The target is L-2,4-diaminobutyric acid acetyltransferase from Methanobacteriales. The site in question spans strands and neighbouring loops and helices, where hydrophobic side chains lie among polar and charged ones.

Target sequence: MGPENDENQPVKIRTPQIKDGNQIYHLVKKSKPLDINSLYSYLLICTHFDETSAVAEWNNKIIGFISAYINPHQENNLFIWQVAVLPTMRGQGLATQMIEHILHRKETQSIEFIETTVTPTNDASMALFKNIAANLDTNLEKTSFFTRELFGNPHHEEELLLQIGPLNNK

Starting design, a helical minibinder of 72 residues: SKLERFEEVLRKLEAQHPELSELAKEAYRKEPTPGYQENFMDVLFEKYGALENNPTPETYSDLLDILQFIVN

Predicted starting complex, target first:
């Protein structure tokens, strides 16, 4: 008998901690087509950008992760770098819940715009951020940002900048 | 139906990789919501399909790893 009534633990969304770095690394590895960064980079995110990032925890496992930071050149802009959700847990609004958790924190109350980049063919990310803009009753703008030439690989898509805002302060 | 396909995959797994079959059954039950269970079946079909079409240590590990992660 496996975990007997290990019970359906609800998903808990929280700020990442340093101890989460290894699990986050492995979650991103399972989350094609995301670029995997070094474990070291995830430890840094959990140390330096924890207040603007989030994890989703289920049965003591990290099954969702968002890395984000306040743009040091535009301090009213929150940049979302990576969004990862365990494939079996997708479609349940966890990415939205993690973004909402970040936006309700004291550390982010001055943010006026959410920004991220998406490739043109990443329909899942586009839909996520369109839904975020709709939920916040605000605009989504899409502009050229990292052109294909910047990547030095002819098969690498450009990255479009999505900007959501202005946020009506909550 | 999707449930019929799921039962067929479990039967094939039981015959070929009984340890994966047991993990798949346990992982399926881990969250009783319809959304999770639909997603789990889709993931199982994809990863089992890869294992069935190209049985290598990598395709085996891809399925084992996600099942163990969910169960453990």
């Amino acid at each position: 008998m496996g975990p007997e009534n290990d019970e359906n633990q609800p998903v808990k969304i929280r700020t990442p901690q340093i101890k989460d770095g290894n699990q986050i690394y492995h979650l991103v590895k399972k989350s094609k087509p995301l670029d995997i960064n070094s474990l070291y980079s995830y430890l840094l995110i959990c140390t330096h950008f924890d207040e603007t990032s989030a994890v989703a925890e289920w049965n003591n496992k990290i099954i969702g992760f968002i890395s984000a930071y306040i743009n040091p050149h535009q301090e009213n802009n929150l940049f979302i770098w990576q969004v990862a959700v365990l494939p079996t847990m997708r479609g349940q609004g966890l990415a939205t819940q993690m973004i909402e958790h970040i936006l309700h924190r004291k550390e982010t109350q001055s943010i006026e715009f959410i920004e991220t980049t998406v490739t043109p063919t990443n329909d899942a990310s586009m839909a996520l951020f369109k839904n975020i803009a709709a939920n916040l009753d605000t605009n989504l703008e899409k502009t050229s940002f990292f052109t294909r030439e910047l990547f030095g690989n002819p098969h690498h898509e450009e990255e479009l900048l999505l900007q959501i805002g202005p946020l009506n302060n909550k | 139906s999707k449930l019929e396909r799921f039962e067929e995959v479990l039967r094939k797994l039981e015959a070929q990789h009984p340890e994966l079959s047991e993990l798949a059954k346990e992982a399926y039950r881990k969250e009783p919501t319809p959304g999770y269970q639909e997603n789990f079946m889709d993931v199982l079909f994809e990863k089992y399909g890869a294992l069935e079409n190209n049985p290598t240590p990598e395709t085996y590990s891809d399925l084992l790893d996600i099942l163990q992660f969910i169960v453990n």

All structures and binding effects here are computed, and none is measured. Mutations always refer to the binder, and each design is made from the running best. At first that is the starting design, which the model cannot place on the target with confidence.

## Design 1: Y36Q

Once Y36Q is introduced, the binder is predicted to hold the target more loosely. An aromatic ring in helix 3 becomes a flexible amide. Neither version has a reliable pose, so no contact explains the decline, and the tyrosine stays.

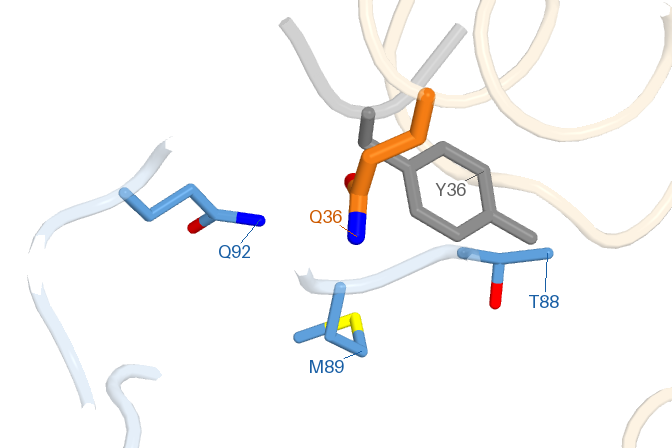
Y36Q near target T88, M89 and Q92, with the old side chain gray, the new one orange and target residues blue. Only one of the repeated predictions is pictured each time, with dashes for its possible hydrogen bonds; the text counts only contacts that most of the models share.

## Design 2: S21V/E31P/V43G

Per the model, S21V/E31P/V43G probably impairs recognition of the target. Proline restricts the loop after helix 2, while valine in helix 2 and glycine in helix 3 are both poor helix formers. A cost to the fold is conceivable, but there is no dependable interface to inspect.

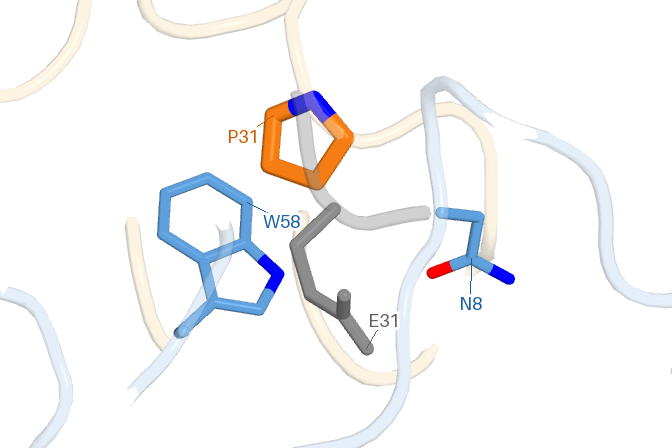
E31P beside target N8 and W58.

## Design 3: P32T

One would expect the P32T variant, compared with the running best, to bind more weakly. Replacing proline may loosen the loop leading into helix 3. That is an inference from general chemistry, since the binder's placement remains uncertain.

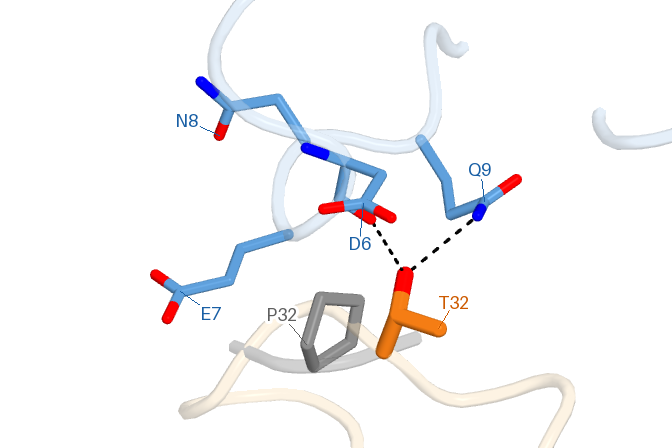
P32T with target D6, E7, N8 and Q9.

## Design 4: Y36F/N39A/N54D/Q68N

Due to Y36F/N39A/N54D/Q68N, the predicted interaction is undermined. Helix 3 loses a hydroxyl and an amide, the following loop gains a negative charge, and a helix 4 side chain shortens. Without a settled pose, the loss cannot be traced to any of them.

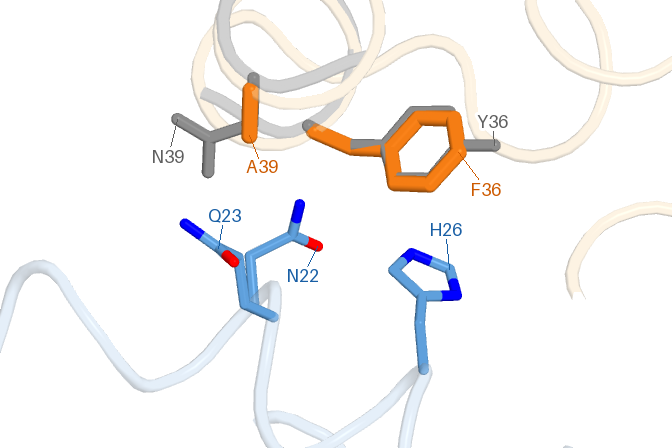
N39A and Y36F near target N22, Q23 and H26, with the old binder laid onto the new pose.

## Design 5: G35L/Y36S/F69A/I70R

With G35L/Y36S/F69A/I70R in place, the modelled binding is looser. This adds bulk at position 35 in helix 3, strips two aromatic rings and puts a charge where helix 4 had an isoleucine. Losing those large nonpolar groups may matter, though no reliable contacts back that up.

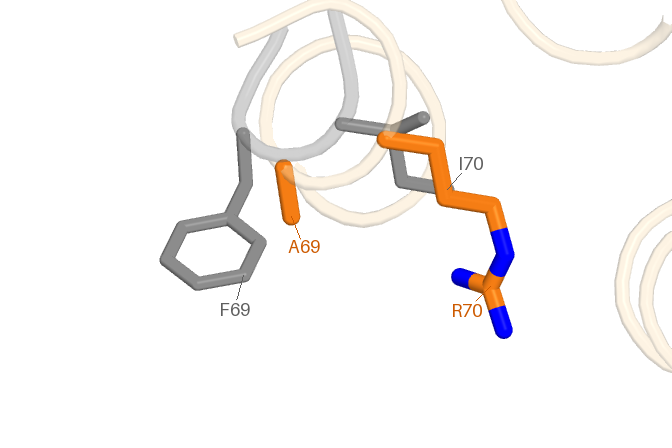
F69A and I70R, with the old binder laid onto the new pose and no target residue close enough to draw.

## Design 6: Y36K/N39E/I70Y

The model suggests that Y36K/N39E/I70Y probably harms recognition. Helix 3 takes on two opposite charges and helix 4 a bulkier ring. The binder still finds no clear placement, leaving the cause open.

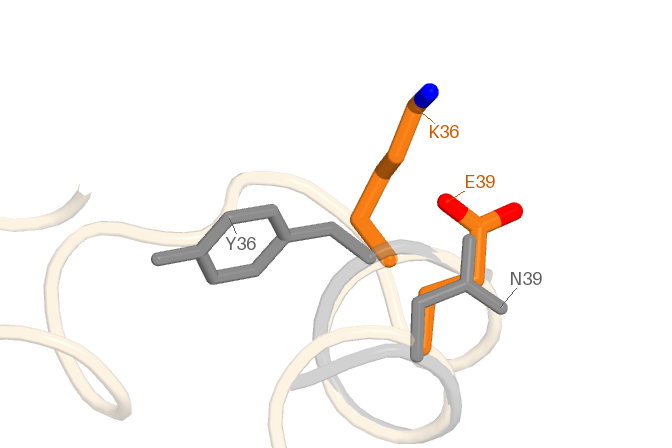
Y36K and N39E, with the old binder superposed on the new pose and no target residue in drawing range.

## Design 7: K30N/P32Q/Y36N

Compared with the running best, K30N/P32Q/Y36N is expected to bind more weakly. Around the turn from helix 2 to helix 3, amides replace a charge, a rigid proline and an aromatic ring. They offer hydrogen-bonding groups, but no trustworthy pose emerges to explain the result.

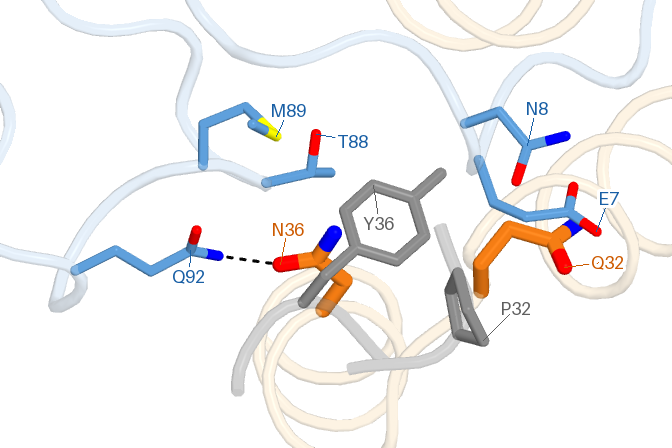
Y36N and P32Q with target E7, N8, T88, M89 and Q92.

## Design 8: P32N/I66S/V71G

With P32N/I66S/V71G, the computed interaction is weakened. The loop loses its proline and helix 4 loses two branched hydrophobic side chains. Extra flexibility or less nonpolar surface could be responsible, but the docking is too uncertain to tell.

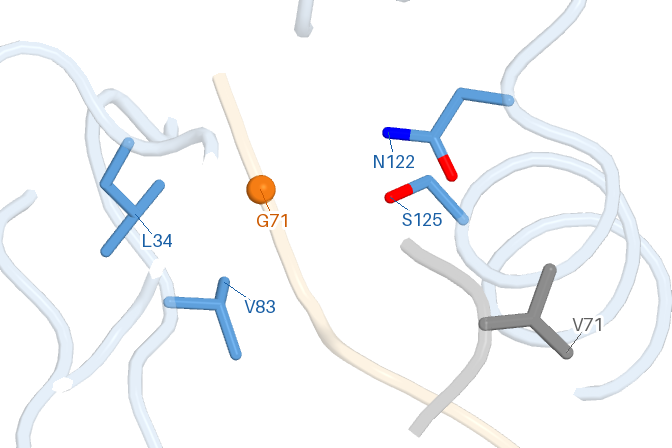
V71G near target L34, V83, N122 and S125, with the old binder laid onto the new pose.

## Design 9: E26L/Y36T/F69D

Once E26L/Y36T/F69D is made, the predicted grip on the target loosens. Helix 2 trades an acid for leucine, while rings in helices 3 and 4 give way to a small polar residue and an acid. Again there are no dependable contacts to compare.

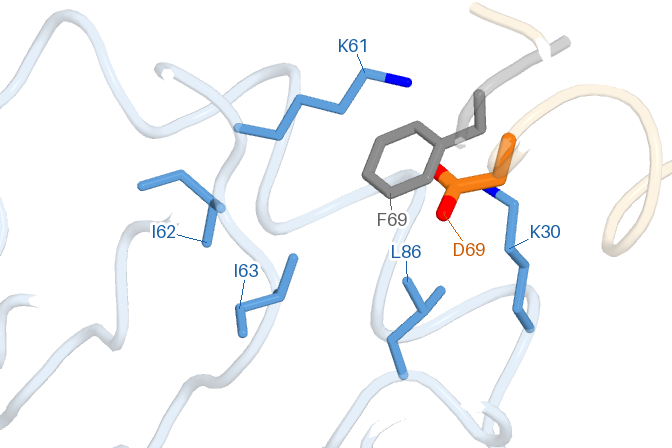
F69D with target K30, K61, I62, I63 and L86.

## Design 10: P32Y/Y36T/I66N/F69W

According to the model, P32Y/Y36T/I66N/F69W probably worsens recognition. Aromatic bulk grows at binder positions 32 and 69, while 36 shrinks and 66 turns polar. The pose stays unresolved, and so does the reason.

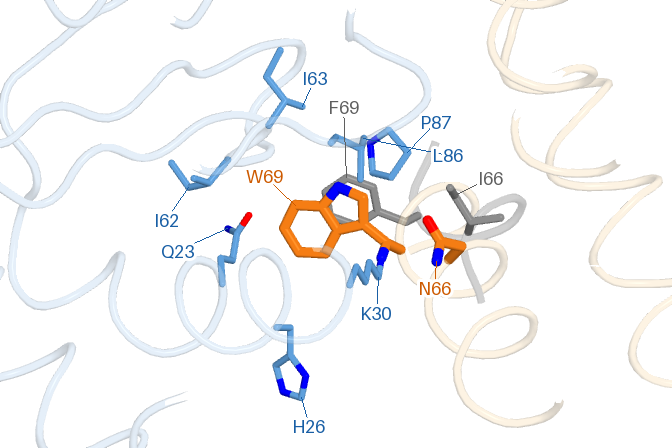
F69W and I66N among target Q23, H26, K30, I62, I63, L86 and P87.

## Design 11: E31T/N39G/F69K

One would expect E31T/N39G/F69K to bind more weakly than the running best. The loop loses an acid, helix 3 gains a flexible glycine, and lysine replaces a ring in helix 4. No firm pose accounts for the outcome, and the starting design is still the running best.

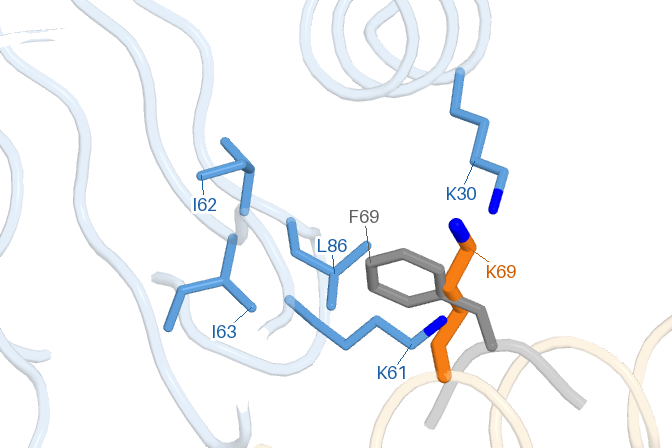
F69K with target K30, K61, I62, I63 and L86.

## Design 12: S21A/E31M/N39S

Due to S21A/E31M/N39S, the predicted interaction is greatly reinforced. The binder now has a well-defined pose. In its loop, M31 rests against target W58 and M89 and makes a backbone hydrogen bond to target N8. In helix 3, S39 hydrogen-bonds to target Q92 and to the backbone of target R90. A21, in helix 2, makes no lasting contact.

Methionine plausibly suits that greasy patch better than a charged glutamate does. Serine offers a short-reach hydroxyl that asparagine lacks, as do the alanine, glutamate and glycine tried earlier. Since the mutations arrive together, none can take sole credit. All three carry forward in the new running best.

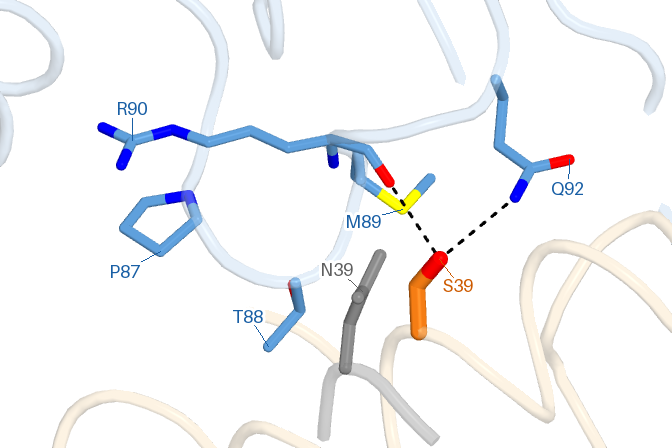
N39S with target P87, T88, M89, R90 and Q92.

## Design 13: T33S

Once T33S is introduced, the binder is predicted to bind about as before. Neither threonine nor serine at this loop position keeps in touch with the target. Binder F6 and Y28 lose their packing against target M1, which suggests those contacts contribute little. The running best keeps T33.

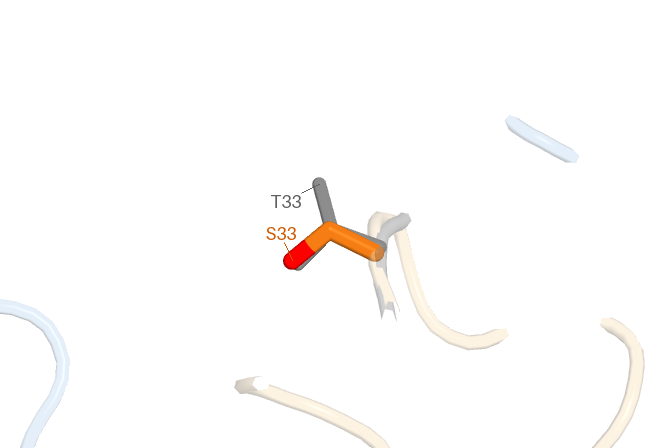
T33S, with no target residue close enough to draw.

## Design 14: K30F/P32M/F40T

Per the model, K30F/P32M/F40T probably impairs recognition severely. In the running best, binder K30 in helix 2 lies against target W58, loop residue P32 against target W58 and M89, and F40 in helix 3 against target T88. With all three changed, the binder no longer docks reliably.

The larger ring and the loss of proline may spoil the fit around target W58, and threonine offers less packing surface than phenylalanine. These effects cannot be separated, and the set is discarded.

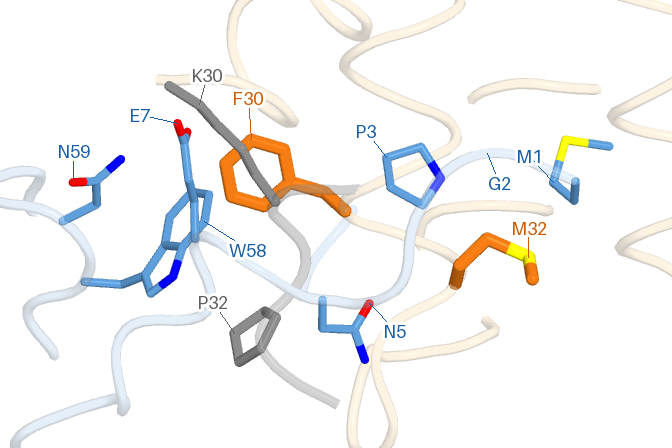
K30F and P32M near target residues including M1, P3, E7, W58 and N59, with the variant laid onto the earlier design's pose.

## Design 15: R29L/Y36H/F40A/N72S

Relative to the running best, one would expect R29L/Y36H/F40A/N72S to bind more weakly. In helix 2, L29 loses the backbone hydrogen bond that R29 makes to target N8. Binder H36 keeps target M89 and Q92 but no longer reaches V11 and L94, perhaps because its ring is smaller and more polar than tyrosine's. Binder A40 still meets target T88, and position 72 only grazes target K61 either way.

Elsewhere, binder I66 and F69 gain packing with target P87 and I63 respectively, while binder M31 loses target W58 and binder F6 and Y28 lose target M1. The losses apparently outweigh the gains, and design 12 remains the running best.

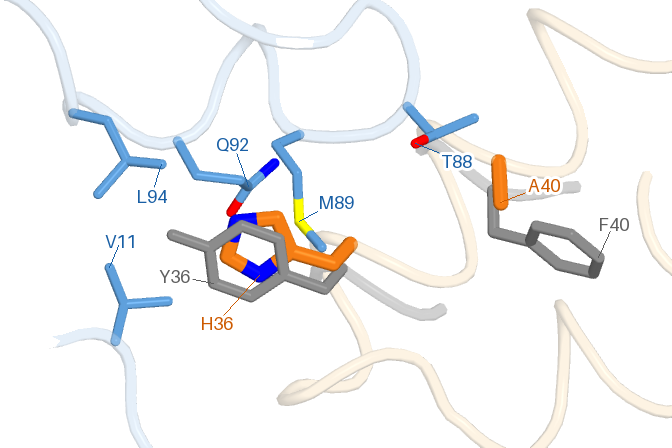
Y36H and F40A with target V11, T88, M89, Q92 and L94.

## Design 16: F6M/L10G/K30Q/K47A

With F6M/L10G/K30Q/K47A, the modelled interaction is reinforced. Binder Q30 keeps the lysine's packing against target W58 and adds a hydrogen bond to target N59. Binder I70 also gains a backbone hydrogen bond to target K61. In helix 1, F6 packs against target M1 and L10 brushes it, whereas their replacements make no steady contact. Position 47 in helix 3 has none before or after.

Glutamine is a reasonable explanation, because its methylenes can lie on the tryptophan while its amide pairs with the asparagine. It is not tested alone, however. All four mutations join the running best.

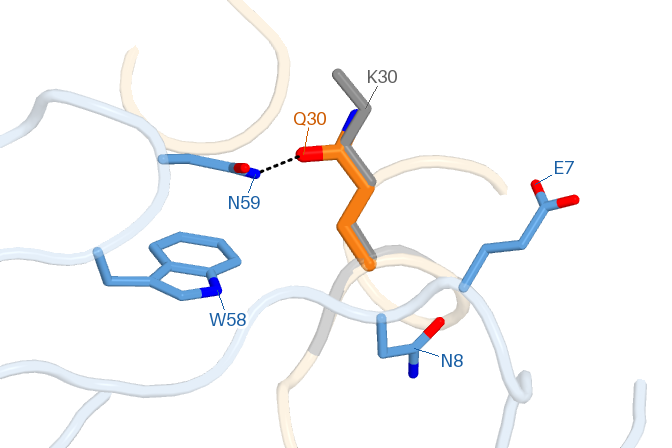
K30Q with target E7, N8, W58 and N59.

## Design 17: V43Y

Once V43Y is made, the binder is predicted to bind more tightly. This helix 3 position sits against target P87 and T88 with either residue, but a tyrosine ring offers a broader face, and aromatic rings often pack well on proline.

The neighbours adjust too. Binder F40 gains a hydrogen bond from its backbone to that of target T88, and binder P32 and S39 pick up packing with target M89 as binder M31 gives it up. The gain belongs to this single mutation, though it may act partly by reseating the helix. Y43 is carried forward.

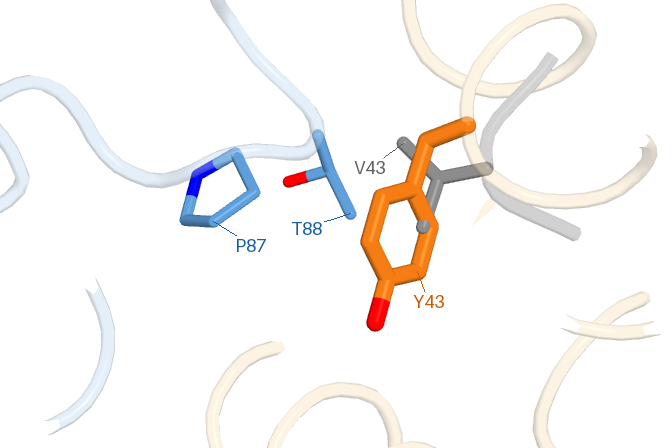
V43Y beside target P87 and T88.

## Design 18: Q30W/P32Y/F69K

Per the model, Q30W/P32Y/F69K probably damages recognition badly. The well-defined pose disappears. Beforehand, binder Q30 touches target W58 and hydrogen-bonds to target N59, binder P32 nestles among target V11, W58 and M89, and binder F69 lies against target K30, K61, I63 and L86.

Two large rings may crowd the area around target W58, and lysine at 69 would bring a positive charge to a hydrophobic patch flanked by two target lysines. Either could contribute, and none of these mutations is kept.

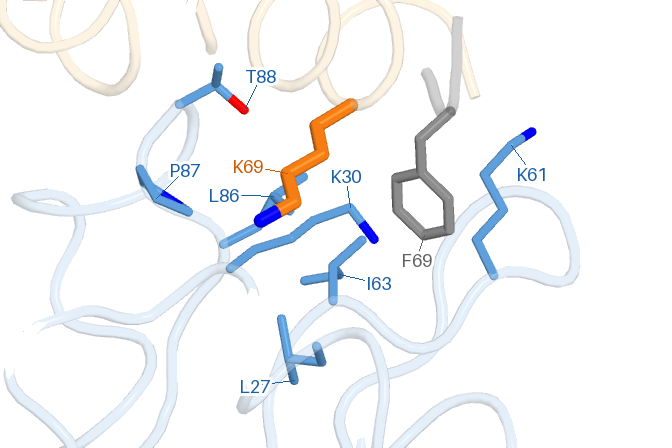
F69K near target L27, K30, K61, I63, L86, P87 and T88, with the variant laid onto the earlier design's pose.

## What the predictions favor

The best overall is design 17, which carries F6M/L10G/S21A/K30Q/E31M/N39S/V43Y/K47A. It has a confidently modelled interface and is predicted to bind far better than the start.

Final sequence: SKLERMEEVGRKLEAQHPELAELAKEAYRQMPTPGYQESFMDYLFEAYGALENNPTPETYSDLLDILQFIVN

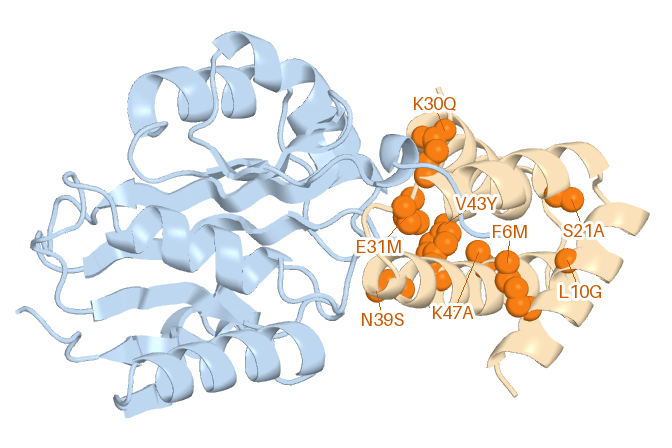
The final complex, with the target pale blue, the binder pale orange and side chains that differ from the start as orange spheres.

Around target W58, the predictions favor binder side chains that pack without great bulk: glutamine at 30, which also bonds to target N59, methionine at 31 and proline at 32. Along the target loop from P87 to Q92, they favor aromatic rings at binder positions 36, 40 and 43 and a small hydroxyl at 39, supported by backbone hydrogen bonds from binder G35 and F40.

On helix 4, the favored side chains are hydrophobic. Binder I66 covers target P87, F69 meets target I63 and L86 and their flanking lysines, and I70 rests on target W58, L86 and T88. Two salt bridges complete the modelled interface, binder R29 with target E7 and binder D62 with target K32, though neither is tested in isolation.

The predictions argue against replacing binder P32 or Y36, putting a large ring at 30, shrinking F40 or placing a charge at 69. Of those, only P32T and Y36Q are tried alone, both without a reliable pose, so the remaining warnings rest on mutations made in combination.